# Designing a minibinder against a DUF2384 domain

How can a small helical protein cover a surface that mixes oily side chains with charged ones? Burying hydrocarbon is favorable, but burying a charge is costly unless it finds a partner. This site, on a DUF2384 domain-containing protein from Rhodospirillales, poses that problem: leucine, alanine and phenylalanine lie among arginines and acidic residues on its helices, with loops alongside.

Target sequence: MRRPIQSSAPTDAQREATVAKACLRAAEHLGLTNSQLADVIGISESSVSRMGKGAYLLTYGSKQYELALLFLRLFRGLDAILGSDDVASRSWLQSENTSLRGKPIDLILSVTGLNHVADYVDSRRARI

Starting binder: MRERRERRERREEDRLLRALIVAILILEDFERLRGRRGDSRELRRFLRVFRRILEAFLRAVRLD

Modelled complex:
Amino acid sequence: MRRPIQSSAPTDAQREATVAKACLRAAEHLGLTNSQLADVIGISESSVSRMGKGAYLLTYGSKQYELALLFLRLFRGLDAILGSDDVASRSWLQSENTSLRGKPIDLILSVTGLNHVADYVDSRRARI
Amino acid sequence: MRERRERRERREEDRLLRALIVAILILEDFERLRGRRGDSRELRRFLRVFRRILEAFLRAVRLD
């Protein structure tokens, strides 16, 4: 049996609940539909709906959980650059971006695109 | 008023959410580098802060 961590490390269940809730709220801030969020994290739209009701969990360590973490990295990067401004964040996602060669909102719907956009945002944040 | 309370609750949840997103991403990076069973003093200090943020967030999403 694994020794309990006295310094309060979150359990797998706490991680799953946290990441699910965070993804739903981040998607709300970024203006993603349930269908778009589903594509981003690799689950069905009905699973996104069930996740919002607490009836679906992203299993810790699954590919979907890892995609959710990558989506949260994107949100964190945009939040840091744009100052928690939903209007600016949604506008940025929906605007053609010449460096990315497409609209970020469309690009993040695939694994390769999500990774590319998240990396792009992280590189802009680090340029402080 | 219900609308004022809901807006204040949402702002509080959003503040905690943003802190929690940063915290869980740092934790996942740390564990990727050191494994989940690291026990350094730095990790233990971080986990205390992370637990406080997580508990505050979970309280916020469950309260009216």

The binder has 64 residues, forming two helices joined by a loop. Every structure and outcome here is computed, and none is measured. Each variant is compared with the parent, the best design up to that point. Residues belong to the binder unless marked as the target's.

## 1. What does R18N/I21D do?

Predicted binding is greatly reduced. In the parent's first helix, R18 forms a salt bridge with target D79 and a hydrogen bond with target S84, while I21 nestles against target A22, L72 and F75. The variant cannot be placed reliably. Asparagine lacks arginine's reach and charge, and aspartate brings a charge to an oily patch, so either could be responsible.

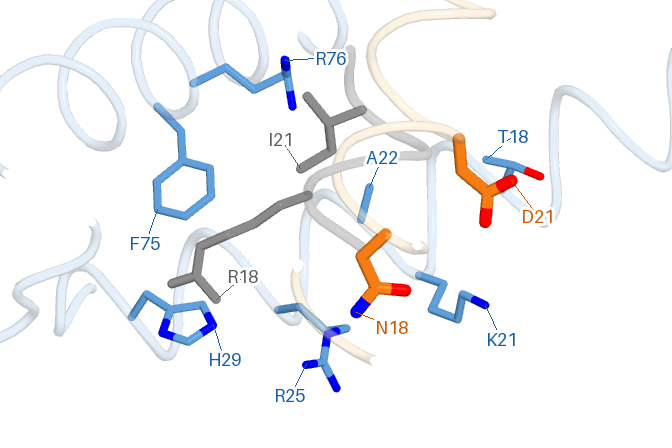
R18N/I21D near target A22, R25, H29 and F75, with old side chains gray, new ones orange and target residues blue. These views use one predicted model apiece and draw its polar contacts as dashes; the text goes by what most predictions agree on, which may be fewer bonds.

## 2. How does R18E/F50L fare?

The calculation strongly disfavors it, and its pose is uncertain. Glutamate would face target D79 with a like charge. On the second helix, leucine replaces the ring that rests against target P10, perhaps weakening that contact too.

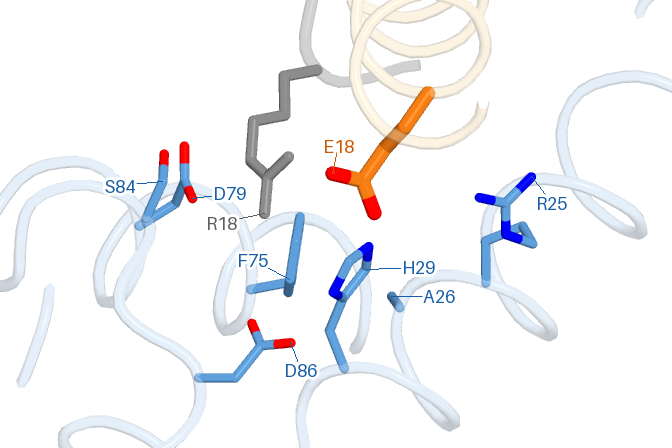
R18E, laid onto the parent's pose, near target F75, D79 and S84.

## 3. What follows from D14A/L17E/R44H/F57I?

Predicted affinity decreases. E17 gives up leucine's contact with target A22, pairing instead with target R25 and H29 while approaching the like charge of target E28. A14 loses aspartate's bonds to target R25 and H29, I57 loses touch with target K21, and H44 makes no lasting contact. The binder shifts, and the new polar bonds apparently fail to repay these losses.

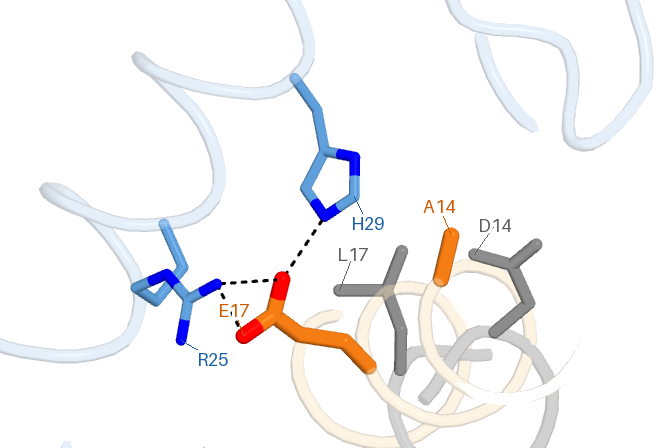
L17E and D14A near target R25 and H29, with the parent laid onto the new pose.

## 4. Does E28D/D29Q change anything?

Predicted binding is essentially unchanged. The shorter D28 still touches target L69, but loses the bonds to target R15 and Y65 and sits near the like charge of target E66. Q29 drops the salt bridge to target R73. A new bridge between R10 and target E28 may compensate, or these charge pairs may contribute little. The parent stays.

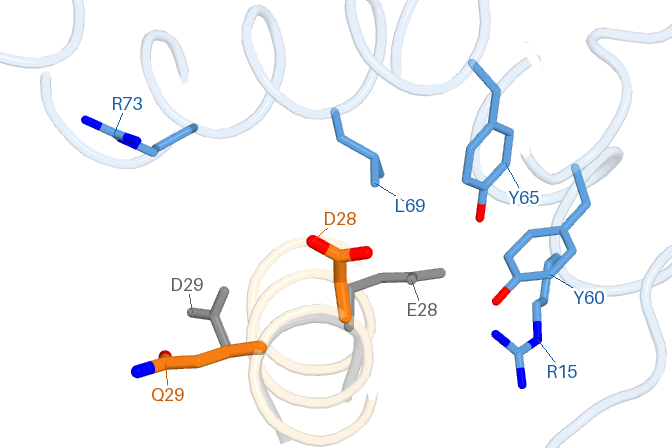
E28D and D29Q near target R15, Y65, L69 and R73.

## 5. What is the effect of R10A/I21L/E28D/E31Q?

The combination is predicted to be highly deleterious, and no dependable pose emerges. R10 has no stable target contact in the parent, and E28D is tolerated in variant 4. Suspicion therefore falls on I21L, which changes the branching against target A22, L72 and F75, and on E31Q, which removes a charged partner for target R15.

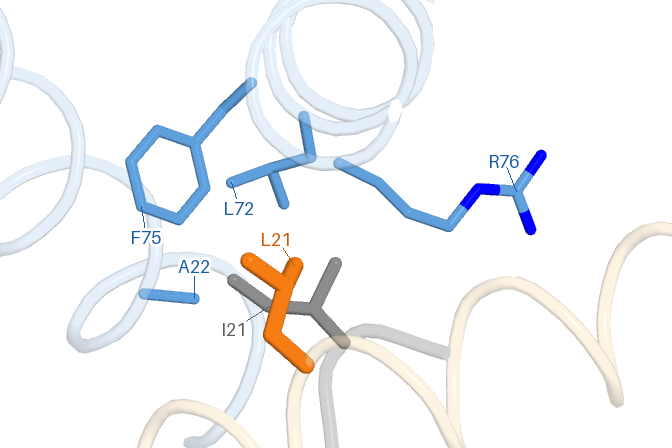
I21L near target A22, L72 and F75.

## 6. What happens with D14E/L27S?

Predicted binding is reduced, and the binder's placement becomes unclear. Glutamate preserves the charge that D14 offers target R25. Serine, however, removes most of the hydrocarbon that L27 lays against target P10, making it the likelier cause.

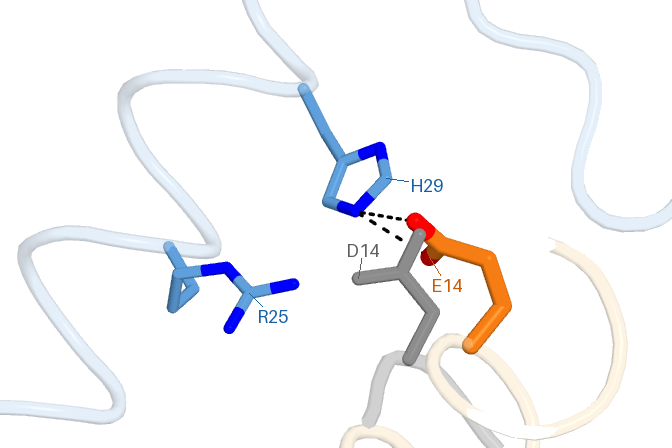
D14E near target R25 and H29.

## 7. How does the model respond to R18I/I24T/R51H/F57Y?

Predicted affinity decreases sharply, leaving no trustworthy pose. Isoleucine cannot reproduce R18's polar bonds, and threonine shrinks the side chain touching target T18. The other mutations alter a glancing contact with target S8 and the ring beside target K21. Their separate effects are unknown.

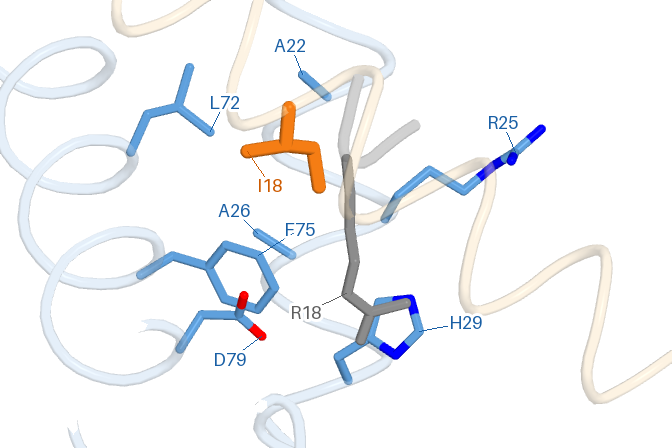
R18I near target H29, F75 and D79.

## 8. What comes of L20I/R44G/R48K/F57M?

The calculation disfavors this variant and settles on no clear pose. R44 and R48 only graze target S7, whereas L20 and F57 lie against target T18 and K21, respectively. Reshaping those side chains may loosen the fit, and glycine may destabilize the second helix.

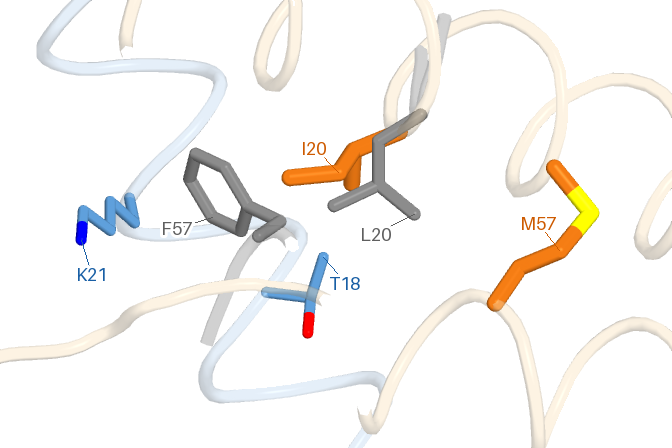
L20I and F57M near target T18 and K21.

## 9. What does L25T/F57K do to the interface?

The modelled interface deteriorates severely, and the pose is unresolved. L25 lies against target L72, R73 and R76, a reminder that arginine's stem offers packing surface. Threonine is probably too short and polar to replace it, while K57 would bring a positive charge toward target K21.

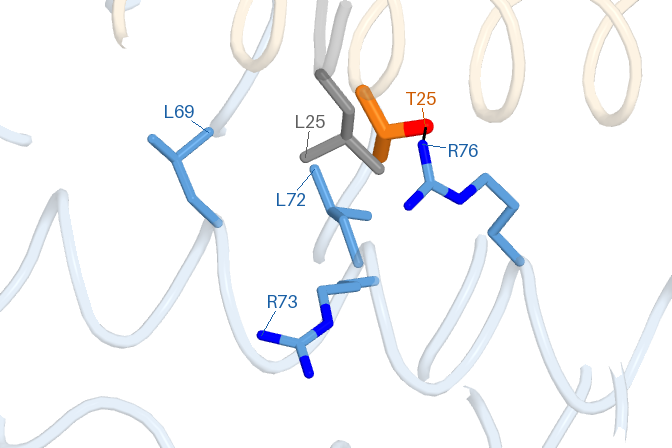
L25T near target L72, R73 and R76.

## 10. Where does R18F/L27I/L47F/F50E lead?

It leads to a large decrease in predicted affinity, with no credible pose. F18 cannot pair with target D79. The other mutations all alter side chains lying against target A9 or P10, and F50E puts a charge where a ring meets proline. Both regions may suffer.

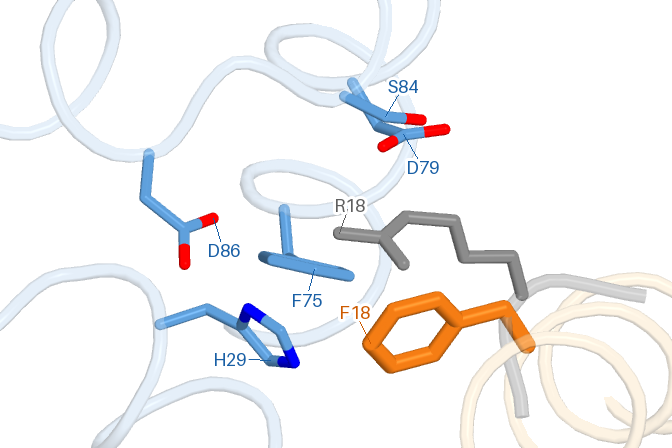
R18F near target F75, D79 and S84.

## 11. What is the outcome of L17I/L27D/E28F/L54S?

Predicted binding is reduced, and the model cannot place the binder with assurance. D27 brings a charge to target P10, and F28 replaces the partner of target R15 and Y65 with a bulky ring. I17 reshapes the contact with target A22 and R25, while S54 shortens a side chain that brushes target T18. No single cause can be picked out.

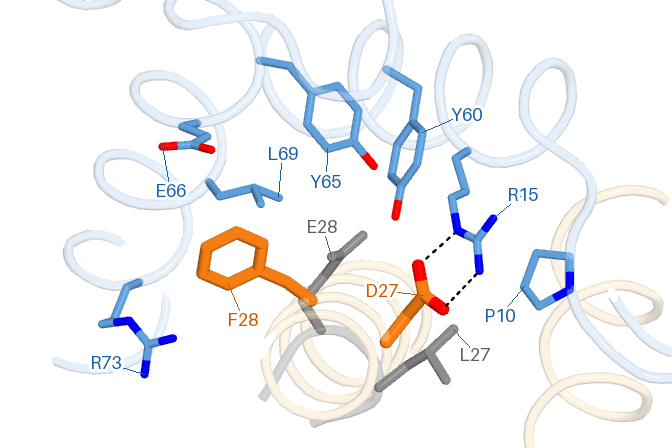
E28F and L27D near target P10, R15 and Y65.

## 12. How does L17Y/R36D compare with the parent?

The pair is predicted to be roughly neutral and is not kept. Y17 stays against target R25 but trades target A22 for target K21. In the loop, D36 loses arginine's contacts with target D12 and Y60, but also removes a like charge near target R15. Gains and losses may cancel.

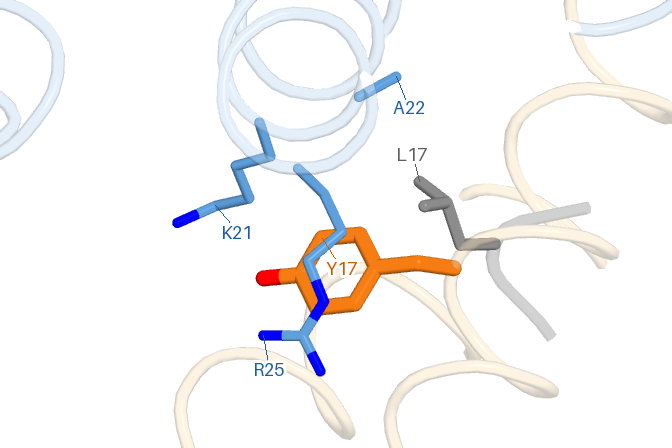
L17Y near target K21, A22 and R25.

## 13. What about R18V/I24V/R36M/R51G?

Predicted binding is much reduced, with no reliable pose. V18 cannot bond to target D79 or S84, V24 offers target T18 less surface, M36 cannot pair with target D12, and G51 may loosen its helix. Every variant replacing R18 fares very poorly, which suggests that arginine matters, although it never changes alone.

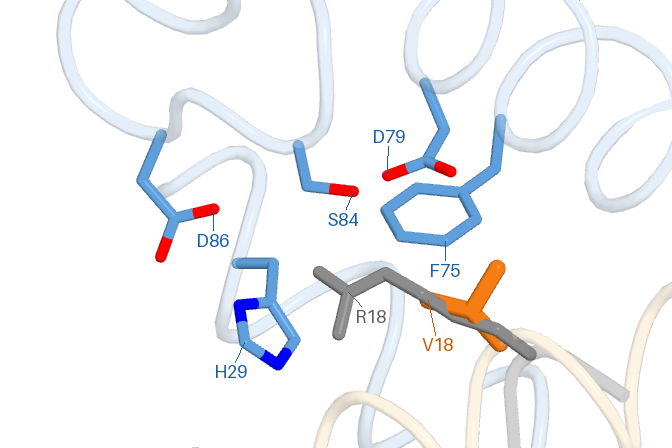
R18V near target F75, D79 and S84.

## 14. What does L47Q/V61S do?

The modelled interface improves, and this variant becomes the parent. Where leucine only touches target A9, Q47 also lies against target S8 and hydrogen-bonds to it. R51 gains a hydrogen bond to the backbone of target S7, while S61 gives up a faint contact with target K21. Glutamine plausibly suits this serine-bearing loop, though the mutations are not tested separately.

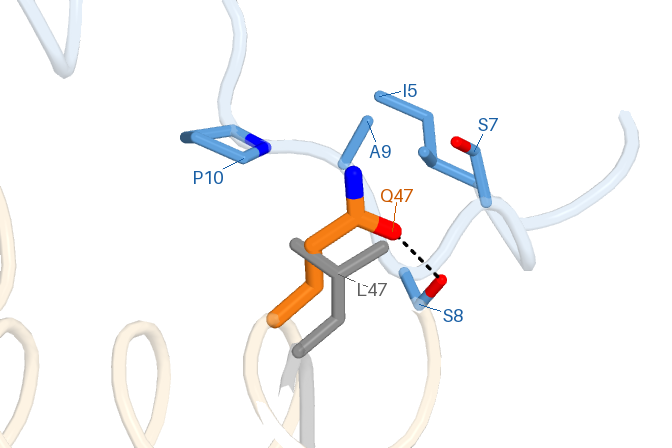
L47Q near target S7, S8, A9 and P10.

## 15. What is the result of L17I/Q47R?

Predicted affinity stays about level, so the parent is retained. I17 keeps leucine's contacts with target A22 and R25 and adds target K21. R47 touches target A9 but loses the bond to target S8, while R36 regains its bridge to target D12. The bond to that serine therefore seems dispensable in this setting.

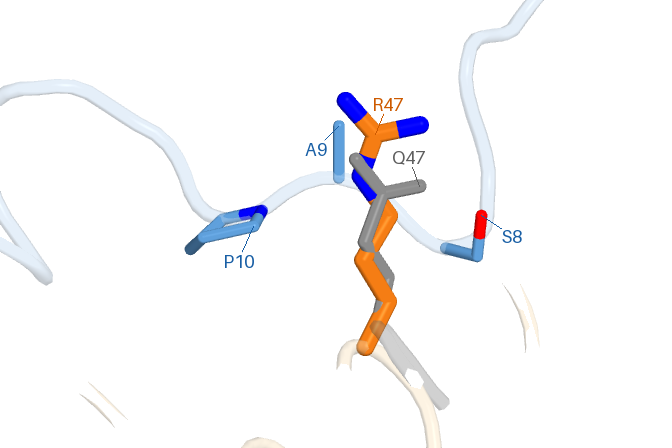
Q47R near target S8, A9 and P10.

## 16. Does D14E/L54H make a difference?

The calculation shows no real preference, and neither mutation is carried forward. E14 keeps the salt bridge to target R25 and adds a hydrogen bond to target H29. H54 touches target Q14, as leucine does, and R51 loses its backbone bond. Tolerance of D14E here supports L27S as the problem in variant 6.

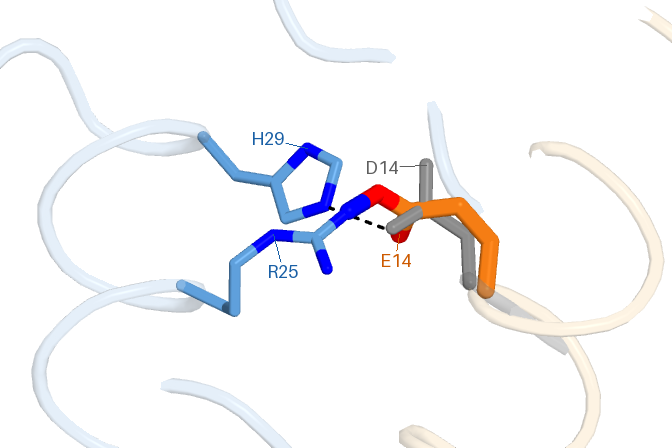
D14E near target R25 and H29.

## 17. How does D14E/I21M/L25Y/L54R fare?

It is predicted to be strongly deleterious, and its pose is indeterminate. D14E is tolerated in variant 16, which points toward the other mutations. Methionine and tyrosine may fit poorly where I21 and L25 meet the patch around target L72, while R54 adds a long, charged side chain beside target Q14.

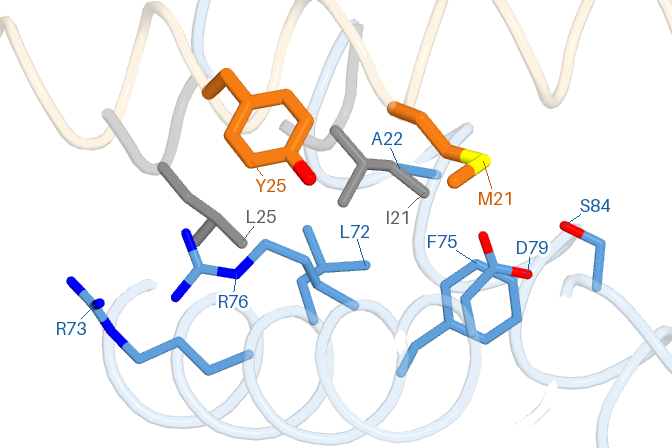
L25Y and I21M, laid onto the parent's pose, near target A22, L72, F75 and R76.

## 18. What changes with E13V/L17F?

Predicted affinity increases, and both mutations enter the parent. F17 keeps leucine's contacts with target A22 and R25 and extends to target A26, H29 and F75. V13 gives up a salt bridge and only skims target R25. The broader packing probably explains the gain, though it is not isolated. Tyrosine in variant 12 sits differently, so a ring alone seems insufficient.

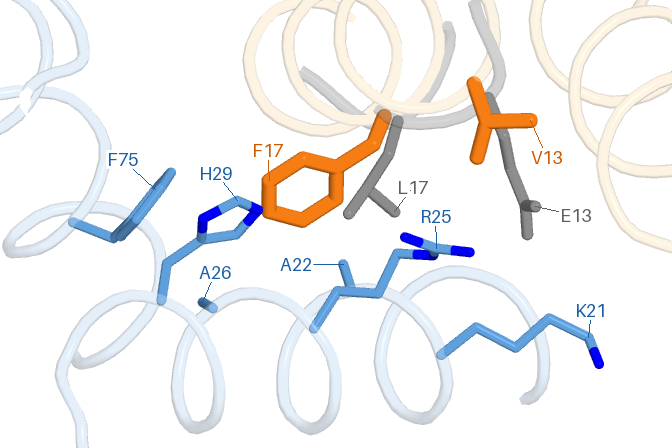
L17F and E13V near target A22, R25, A26, H29 and F75.

## 19. What is the effect of D14E/V49E/L54F/R62D?

Predicted binding is improved, and all four mutations are kept. F54 extends leucine's contact with target Q14 to target A17 and T18, and F50 now reaches target Q14 too. Where D14 has only a tenuous contact in this parent, E14 forms a salt bridge with target R25 and a hydrogen bond with target H29. E49 and D62 make no persistent target contact. Added packing and longer reach may both contribute.

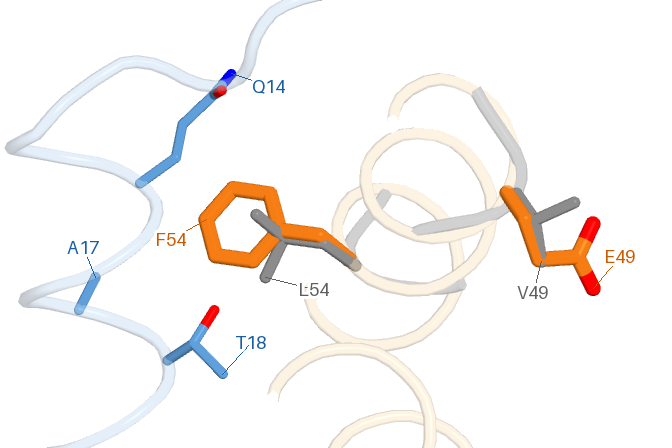
L54F and V49E, with target Q14, A17 and T18.

## Which design comes out best?

Variant 19 does, carrying E13V/D14E/L17F/L47Q/V49E/L54F/V61S/R62D. Its predicted binding is greatly improved over the start, and its interface is modelled with confidence.

Final binder: MRERRERRERREVERLFRALIVAILILEDFERLRGRRGDSRELRRFQREFRRIFEAFLRASDLD

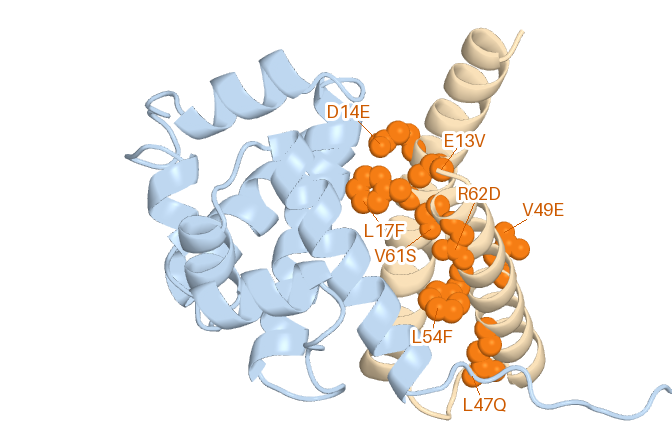
The final complex, with the target pale blue, the binder pale orange and side chains that differ from the start as orange spheres.

## What does this target want from a binder?

The predictions favor a hydrophobic stripe on the first helix: phenylalanine at 17 against target A22, A26 and F75, isoleucine at 21 against target L72 and F75, and leucine at 25 against target L69, R73 and R76. L20 and I24 cover target T18, and L27 meets target P10. Beside this stripe, they favor arginine at 18 for target D79 and S84, and an acid at 14 for target R25. E28, D29, E31 and R32 also pair with target charges, although the bridges from 28 and 29 appear expendable.

On the second helix, the calculation favors phenylalanines at 50, 54 and 57, spanning target P10 to K21. Glutamine at 47 suits the loop around target S8, with arginine also tolerated.

The predictions argue against replacing R18, reshaping I21 or L25 even with other hydrophobic residues, and putting polar or charged groups at 27 or 50. Variants that replace F57 are also consistently disfavored. Because mutations always come in groups, each of these preferences is an inference, and whether any design really binds remains unknown.